# Side Chains at the Interface of a Minibinder and a DUF6378 Domain

Let's begin on the surface our binder covers. It belongs to a DUF6378 domain-containing protein and is mostly helical, with nonpolar side chains lying among acidic and basic ones. Against it sits a helical minibinder of 93 residues.

Here is the target: MNINETLSEREKTHGDFYQGAIIFDSLMEIVKNHEENLNVSHRYALTMIMGKITRILEGNAFEPDHWRDIAGYATLGGRLNVTERKDETI

And here is the starting binder: GAYEIEELKYLIFLALLLYDYPDESDPDVQAFEAAQNTVIYMYFVGSEDNDALLDAIYDVYEKAEKVDEDFADEVLDLYNELEDLIAEYEAAN

A model of the two together, with the target as the first chain:
């Protein structure tokens, strides 16, 4: 069974899952095409952000938790609250 | 085979990543989210410890029962399917 068949089977029990998977894969394709510019921390943060964007695009745009989570992962990916210290290896 | 195991791991990763919580102030929801994030991270780093991965997925199931019983049932189904595929692969190899 390939991934498309597996996702289609799960769609029967959760109507929006297939659409979310398509959206997420489309967003992550753009990230993949530029991954030479990114380190692992950037890729992790972007992956989590794209998951939240997928939920927003599926109709949850008025859910503040998704936007808060994006801000949290952007802070992580941008290292915005970290004072750089040699002995911490961040 | 090995390909089917990796496809199912990706399906589990997606199901957890795209799950939408209604109320993150609830401690039961927070525990459930923490368990999901553990599995998501293990998948992201390419963990090769299948026993640890299965244990982490089972923890998601246990936490999910307190939050969303229908989703918990689906997590348990995915857990059992992954466990069966891994057992079949190991018996054949």
């Amino acid at each position: 069974m390939n991934i498309n068949e597996t996702l289609s089977e799960r769609e029967k029990t959760h109507g929006d899952f297939y659409q979310g998977a398509i959206i997420f894969d489309s967003l992550m394709e753009i990230v993949k095409n530029h991954e030479e510019n990114l380190n692992v921390s950037h890729r992790y943060a972007l992956t989590m952000i794209m998951g939240k964007i997928t939920r927003i695009l599926e109709g949850n745009a008025f859910e503040p938790d998704h936007w808060r989570d994006i801000a949290g992962y952007a802070t992580l990916g941008g290292r915005l609250n970290v004072t750089e210290r040699k002995d911490e290896t961040i | 085979g090995a390909y089917e195991i990796e496809e199912l791991k990706y399906l589990i990763f997606l199901a957890l990543l795209l799950y939408d919580y209604p109320d993150e102030s609830d401690p039961d929801v927070q525990a459930f989210e923490a368990a999901q994030n553990t599995v998501i991270y293990m998948y992201f780093v390419g963990s090769e410890d299948n026993d640890a991965l299965l244990d982490a997925i089972y923890d998601v199931y246990e936490k999910a029962e307190k939050v969303d019983e229908d989703f918990a049932d689906e997590v348990l189904d995915l857990y059992n399917e992954l466990e069966d595929l891994i057992a079949e692969y190991e018996a054949a190899n």

All structures and binding outcomes here come from a prediction model, not from measurement. Each trial makes one edit to the baseline, our best design up to that point, and is judged against it.

## Trial 1: L18D

We start in binder helix 1 with L18D, which is predicted to impair binding. The original leucine rests against the target's Gly20, Ala21 and Thr54, whereas with aspartate the model cannot place the binder reliably. Burying a charge on this uncharged patch is probably costly, and we keep leucine.

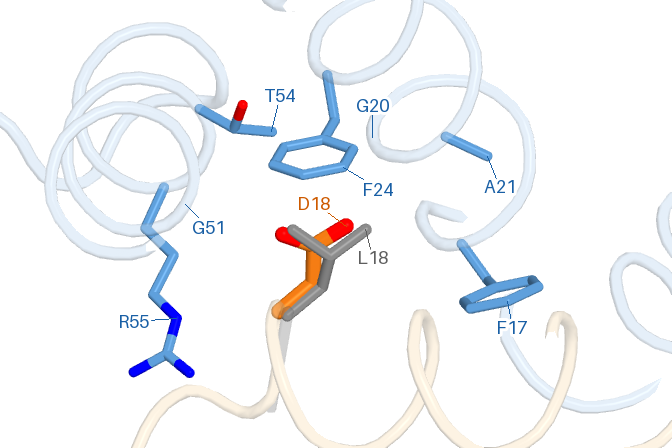
L18D laid onto the baseline pose, with the old side chain gray, the new one orange, and target residues, including Gly20, Ala21 and Thr54, blue. Only one of the repeated predictions is pictured each time, with dashes for its possible hydrogen bonds; the text goes by what most predictions agree on, which may be fewer bonds.

## Trial 2: A15K

One turn back along the helix, A15K is predicted to bind more tightly. Alanine touches only the target's Phe17; lysine keeps that contact and adds a salt bridge to target Glu11. Nearby, binder Leu11 trades target Thr6 for Glu11. The new charge pair plausibly explains the gain, even though binder Glu74 now lies near that same acid. Lys15 joins the baseline.

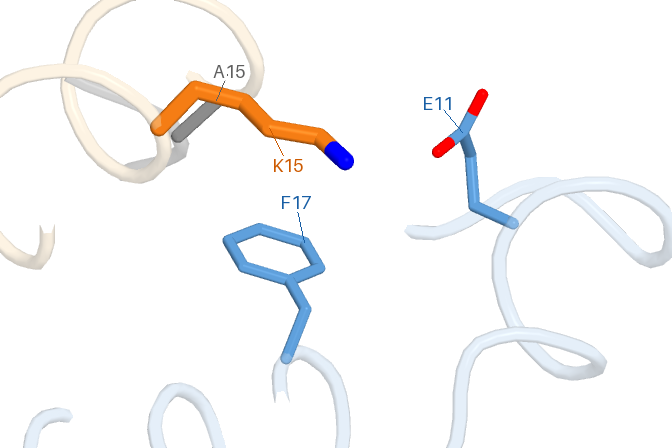
A15K beside target Glu11 and Phe17.

## Trial 3: L17S

With L17S, also in helix 1, the design is far less likely to bind, by the model. Leucine fits against the target's Phe24, Met48 and Gly51, while its backbone hydrogen-bonds to Arg55. Small, polar serine presumably leaves that hydrophobic space unfilled, and no dependable binding arrangement emerges. Leucine stays.

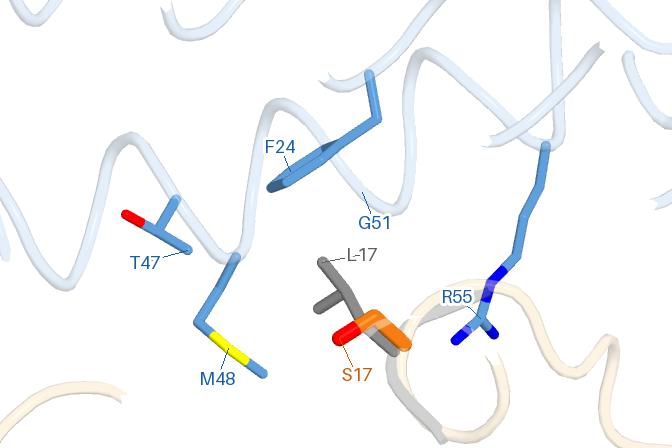
L17S overlaid on the baseline pose, near target Phe24, Met48 and Gly51.

## Trial 4: N37D

Over in helix 2, N37D leaves predicted binding essentially unchanged. Asparagine and aspartate both merely graze the target's Met48 and Tyr73, so the added charge seems to have little to act on. The baseline keeps asparagine.

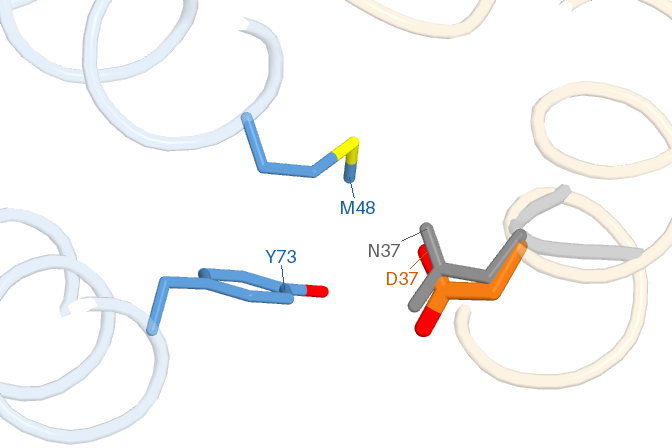
N37D with target Met48 and Tyr73.

## Trial 5: L17W

Back in helix 1, L17W is predicted to bind much more weakly. Where leucine nestles between target Phe24 and Met48, tryptophan brings a rigid double ring, and the model no longer settles on a complex. Hydrophobicity alone appears insufficient when the side chain is this large. We set the edit aside.

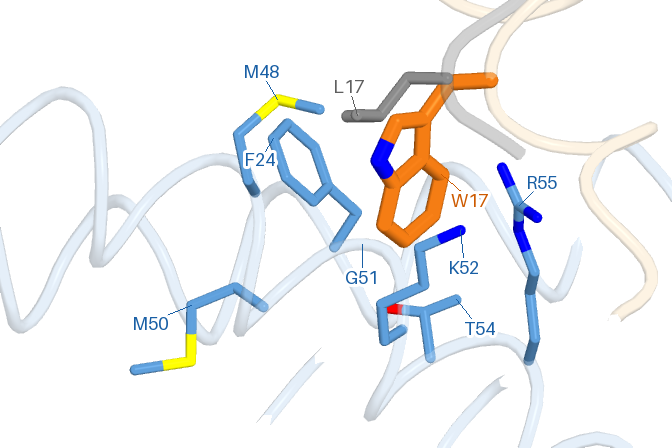
L17W on the baseline pose, among target Phe24, Met48, Gly51 and Arg55.

## Trial 6: F13I

The model rates F13I, a turn earlier in that helix, less likely to bind. The binder's phenylalanine meets target Phe24, one aromatic ring against another. With isoleucine the docking becomes uncertain, perhaps because a shorter, branched side chain cannot reproduce that contact. Phe13 remains.

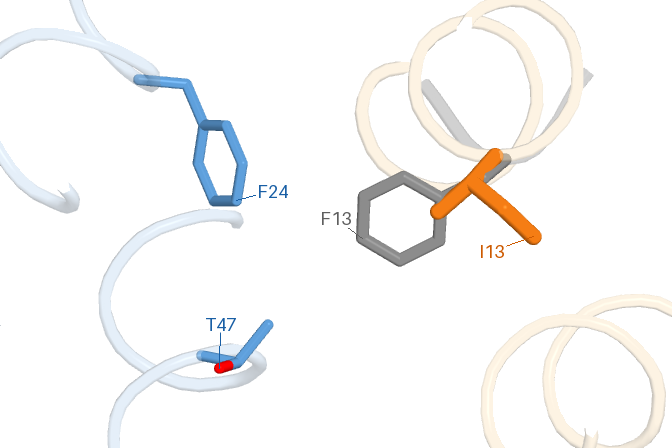
F13I next to target Phe24 and Thr47.

## Trial 7: K15L

Next comes K15L, and it is predicted to impair binding. Leucine still touches target Phe17, but the salt bridge to Glu11 disappears. Both alanine and leucine fall short of lysine here, which suggests that charge matters more than added bulk. We carry lysine forward.

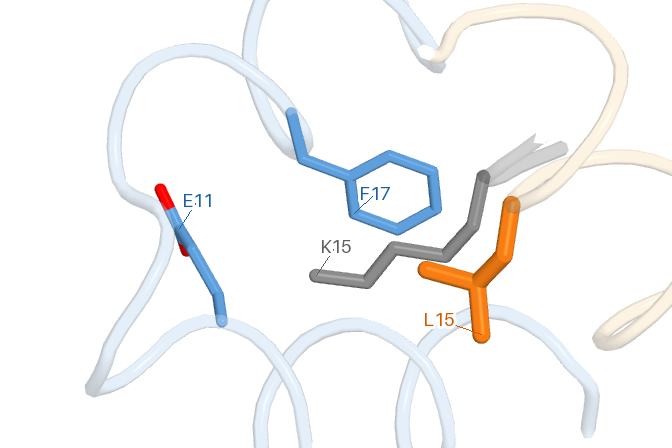
K15L alongside target Glu11 and Phe17.

## Trial 8: L17F

L17F makes the design much less likely to bind, by the model. Phenylalanine is smaller than tryptophan, yet it too yields no trustworthy placement. Its flat ring may simply be the wrong shape for the space leucine fills over target Gly51, so the baseline stands.

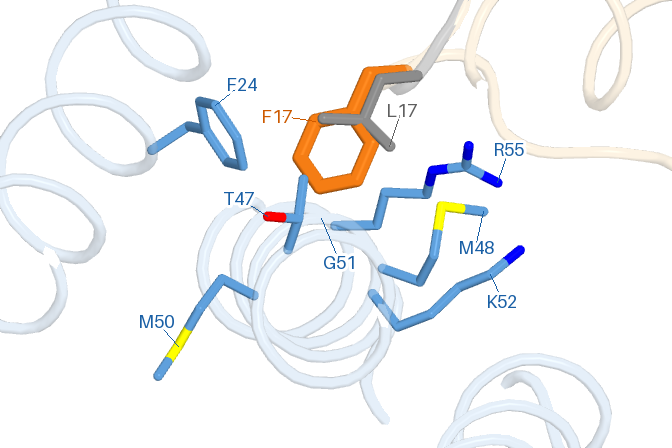
L17F superimposed on the baseline pose, with target Phe24, Met48 and Gly51.

## Trial 9: L17Y

At the same position, L17Y is predicted to impair binding severely. Tyrosine brings both a ring and a hydroxyl to leucine's site by target Phe24 and Met48, and again the complex is poorly defined. Taken together, serine and the three aromatics point to a need for a medium-sized aliphatic side chain. Leu17 is retained.

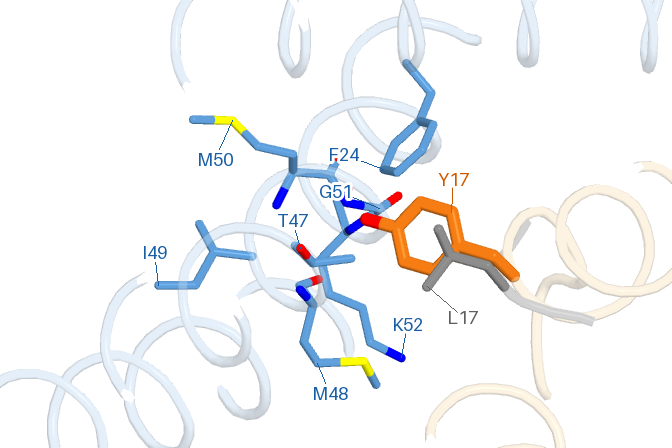
L17Y placed on the baseline pose, near target Phe24, Met48 and Gly51.

## Trial 10: E24R

Now to the loop after helix 1, where E24R is predicted to bind much more tightly. The binder's glutamate sits close to two like charges, target Asp65 and Asp69, and arginine forms salt bridges with both. Binder Leu18 also gains contacts with target Gly51 and Arg55. Turning repulsion into attraction apparently outweighs the arginine's closeness to target Lys52. Arg24 enters the baseline alongside Lys15.

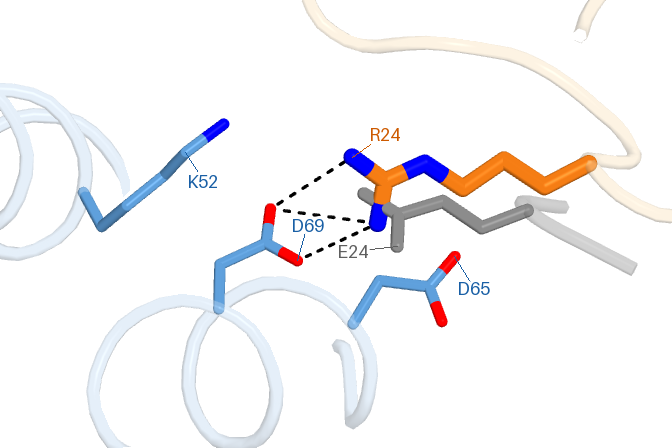
E24R with target Lys52, Asp65 and Asp69.

## Trial 11: E6M

Near the start of helix 1, E6M makes no appreciable difference to predicted binding. Glutamate only brushes target Met1, and methionine finds no lasting partner. The added nonpolar surface seems to go unused, and we keep glutamate.

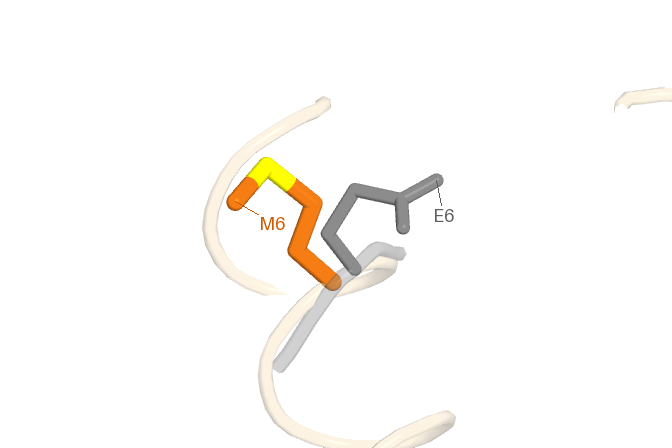
E6M, with no target residue close enough to draw.

## Trial 12: L11Q

In the middle of that helix, L11Q is predicted to bind more weakly. Leucine lies against the target's Arg10, Glu11 and Phe17, while glutamine holds none of them consistently. Binder Lys15 also loses touch with target Phe17, and binder Glu81 loses its salt bridge to Arg10. Nonpolar packing here may therefore support neighboring contacts. The edit is dropped.

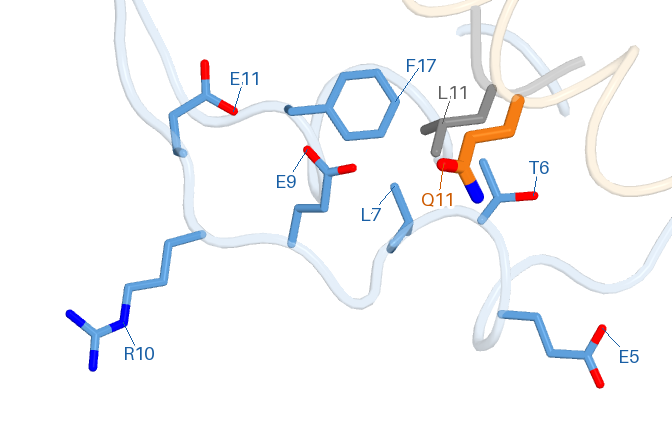
L11Q facing target Arg10, Glu11 and Phe17.

## Trial 13: D20V

The loop edit D20V leaves the design less likely to bind, by the model. Aspartate makes a salt bridge with target Arg55 and hydrogen bonds with Asn60 and His66. Valine still leans on Arg55 but cannot supply those polar interactions, the likely reason for the setback. Asp20 stays.

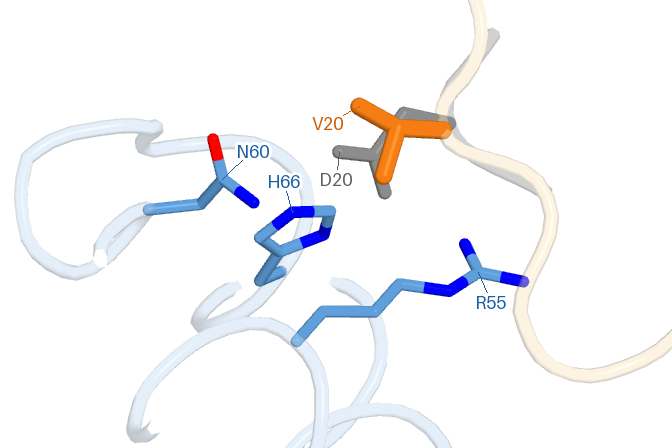
D20V among target Arg55, Asn60 and His66.

## Trial 14: E6R

With E6R, predicted binding is about the same. Glutamate's faint contact with target Met1 gives way to an arginine that engages nothing steadily. Acidic, nonpolar and basic residues all fare alike, as we might expect on the fringe of an interface. The baseline is unchanged.

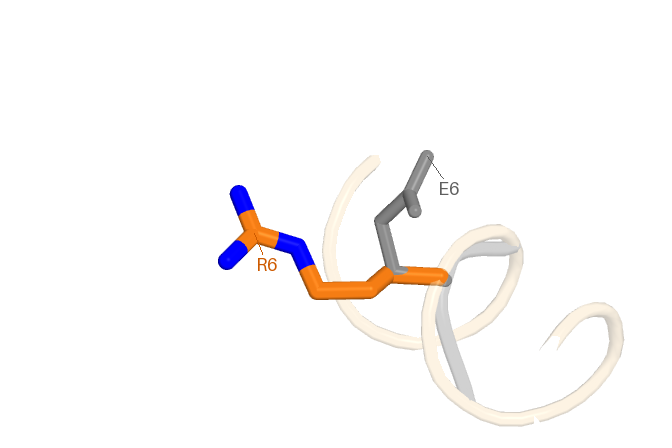
E6R, with the old binder laid onto the new pose and no target residue near enough to show.

## Trial 15: L11Y

Returning to position 11, we find that L11Y is predicted to improve binding. Tyrosine preserves leucine's contacts with target Arg10, Glu11 and Phe17, extends to Thr6 and Leu7, and hydrogen-bonds to Glu11. Unlike glutamine, it carries its polar group on a broad ring, which probably lets it add a bond without sacrificing packing. Tyr11 goes into the baseline.

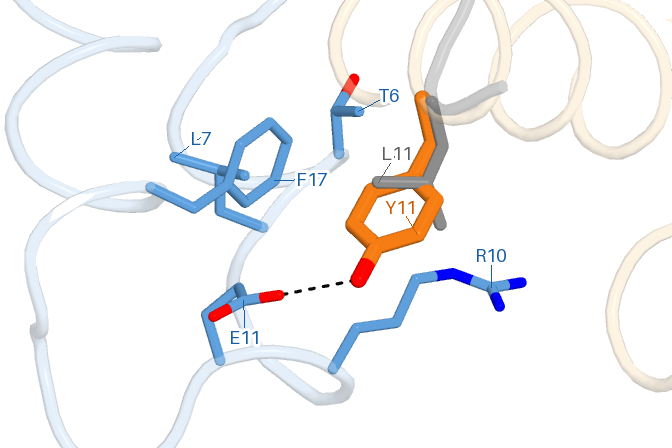
L11Y against target Thr6, Leu7, Arg10, Glu11 and Phe17.

## Trial 16: L14E

A turn further on, L14E is predicted to bind far more weakly. Leucine spans the target's Phe17 and Phe24. Glutamate still touches both, and Ala21 too, but puts a negative charge near target Asp25. That repulsion, together with the cost of shielding a carboxylate from water, probably accounts for the loss. We retain leucine.

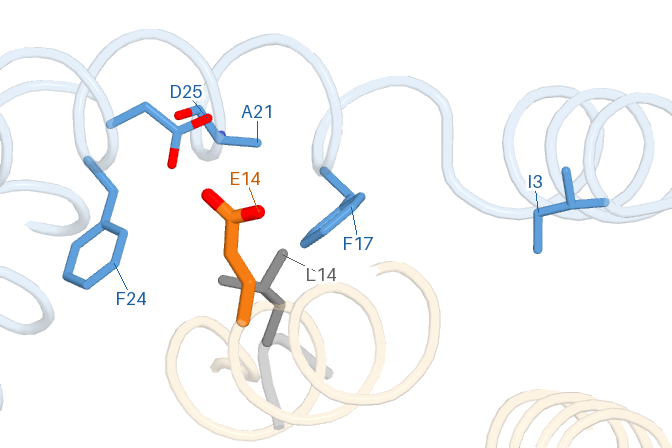
L14E beside target Phe17, Ala21, Phe24 and Asp25.

## Trial 17: L18I

L18I swaps one isomer for another and is predicted to impair binding greatly. Isoleucine keeps leucine's contacts with target Phe17, Gly20 and Thr54, but loses Gly51 and Arg55, including the backbone hydrogen bond to the latter. Recalling the aspartate variant, we can infer that this site needs leucine's shape as well as its nonpolar character. Leu18 remains.

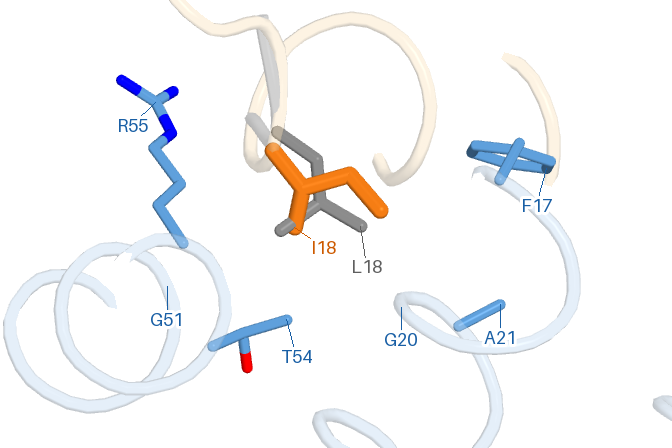
L18I with target Phe17, Gly20, Gly51, Thr54 and Arg55.

## Trial 18: A92E

In helix 4, A92E is predicted to bind about as tightly as the baseline. Neither alanine nor glutamate has a stable partner on the target. Elsewhere, binder Phe13 picks up target Thr47, without evident benefit. Alanine is kept.

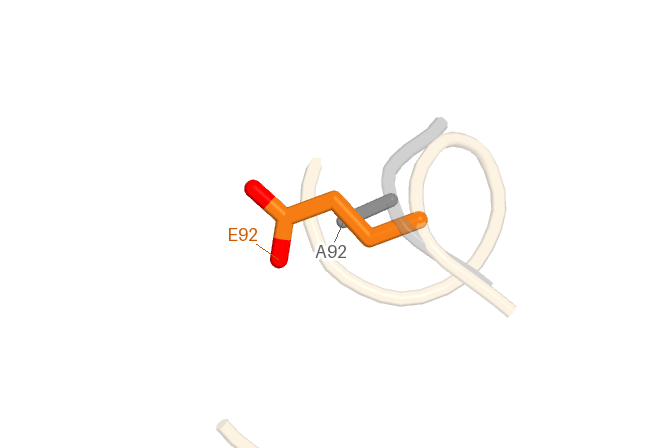
A92E, with no target residue within drawing range.

## What the target asks of a binder

Our best design overall is L11Y+A15K+E24R. It is predicted to bind much more tightly than the start, and the model is confident in its interface.

Its sequence is: GAYEIEELKYYIFLKLLLYDYPDRSDPDVQAFEAAQNTVIYMYFVGSEDNDALLDAIYDVYEKAEKVDEDFADEVLDLYNELEDLIAEYEAAN

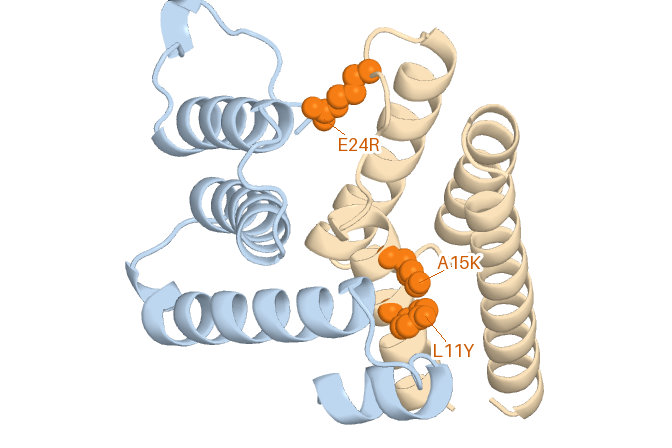
The whole final complex, with the target pale blue, the binder pale orange, and side chains that differ from the start as orange spheres.

So what do the predictions favor? At the center, they favor a hydrophobic face on binder helix 1, with aromatic Phe13 and leucines at 14, 17 and 18 covering the target around Phe17, Phe24 and Met48. Binder Ile40, Tyr41 and Phe44 extend the interface along helix 2, though no trial tests them.

Around that center, they favor complementary polar groups: Tyr11 and Lys15 for target Glu11, Asp20 for target Arg55, Asn60 and His66, and Arg24 for target Asp65 and Asp69. The edits tried at binder positions 6, 37 and 92 matter little.

By these predictions, we should avoid acids at binder positions 14, 18 and 24, serine or aromatics at 17, glutamine at 11, and nonpolar replacements for the salt bridges at 15 and 20. Even isoleucine is disfavored at 13 and 18, so a side chain on the hydrophobic face appears to need a matching shape as well as a matching chemistry.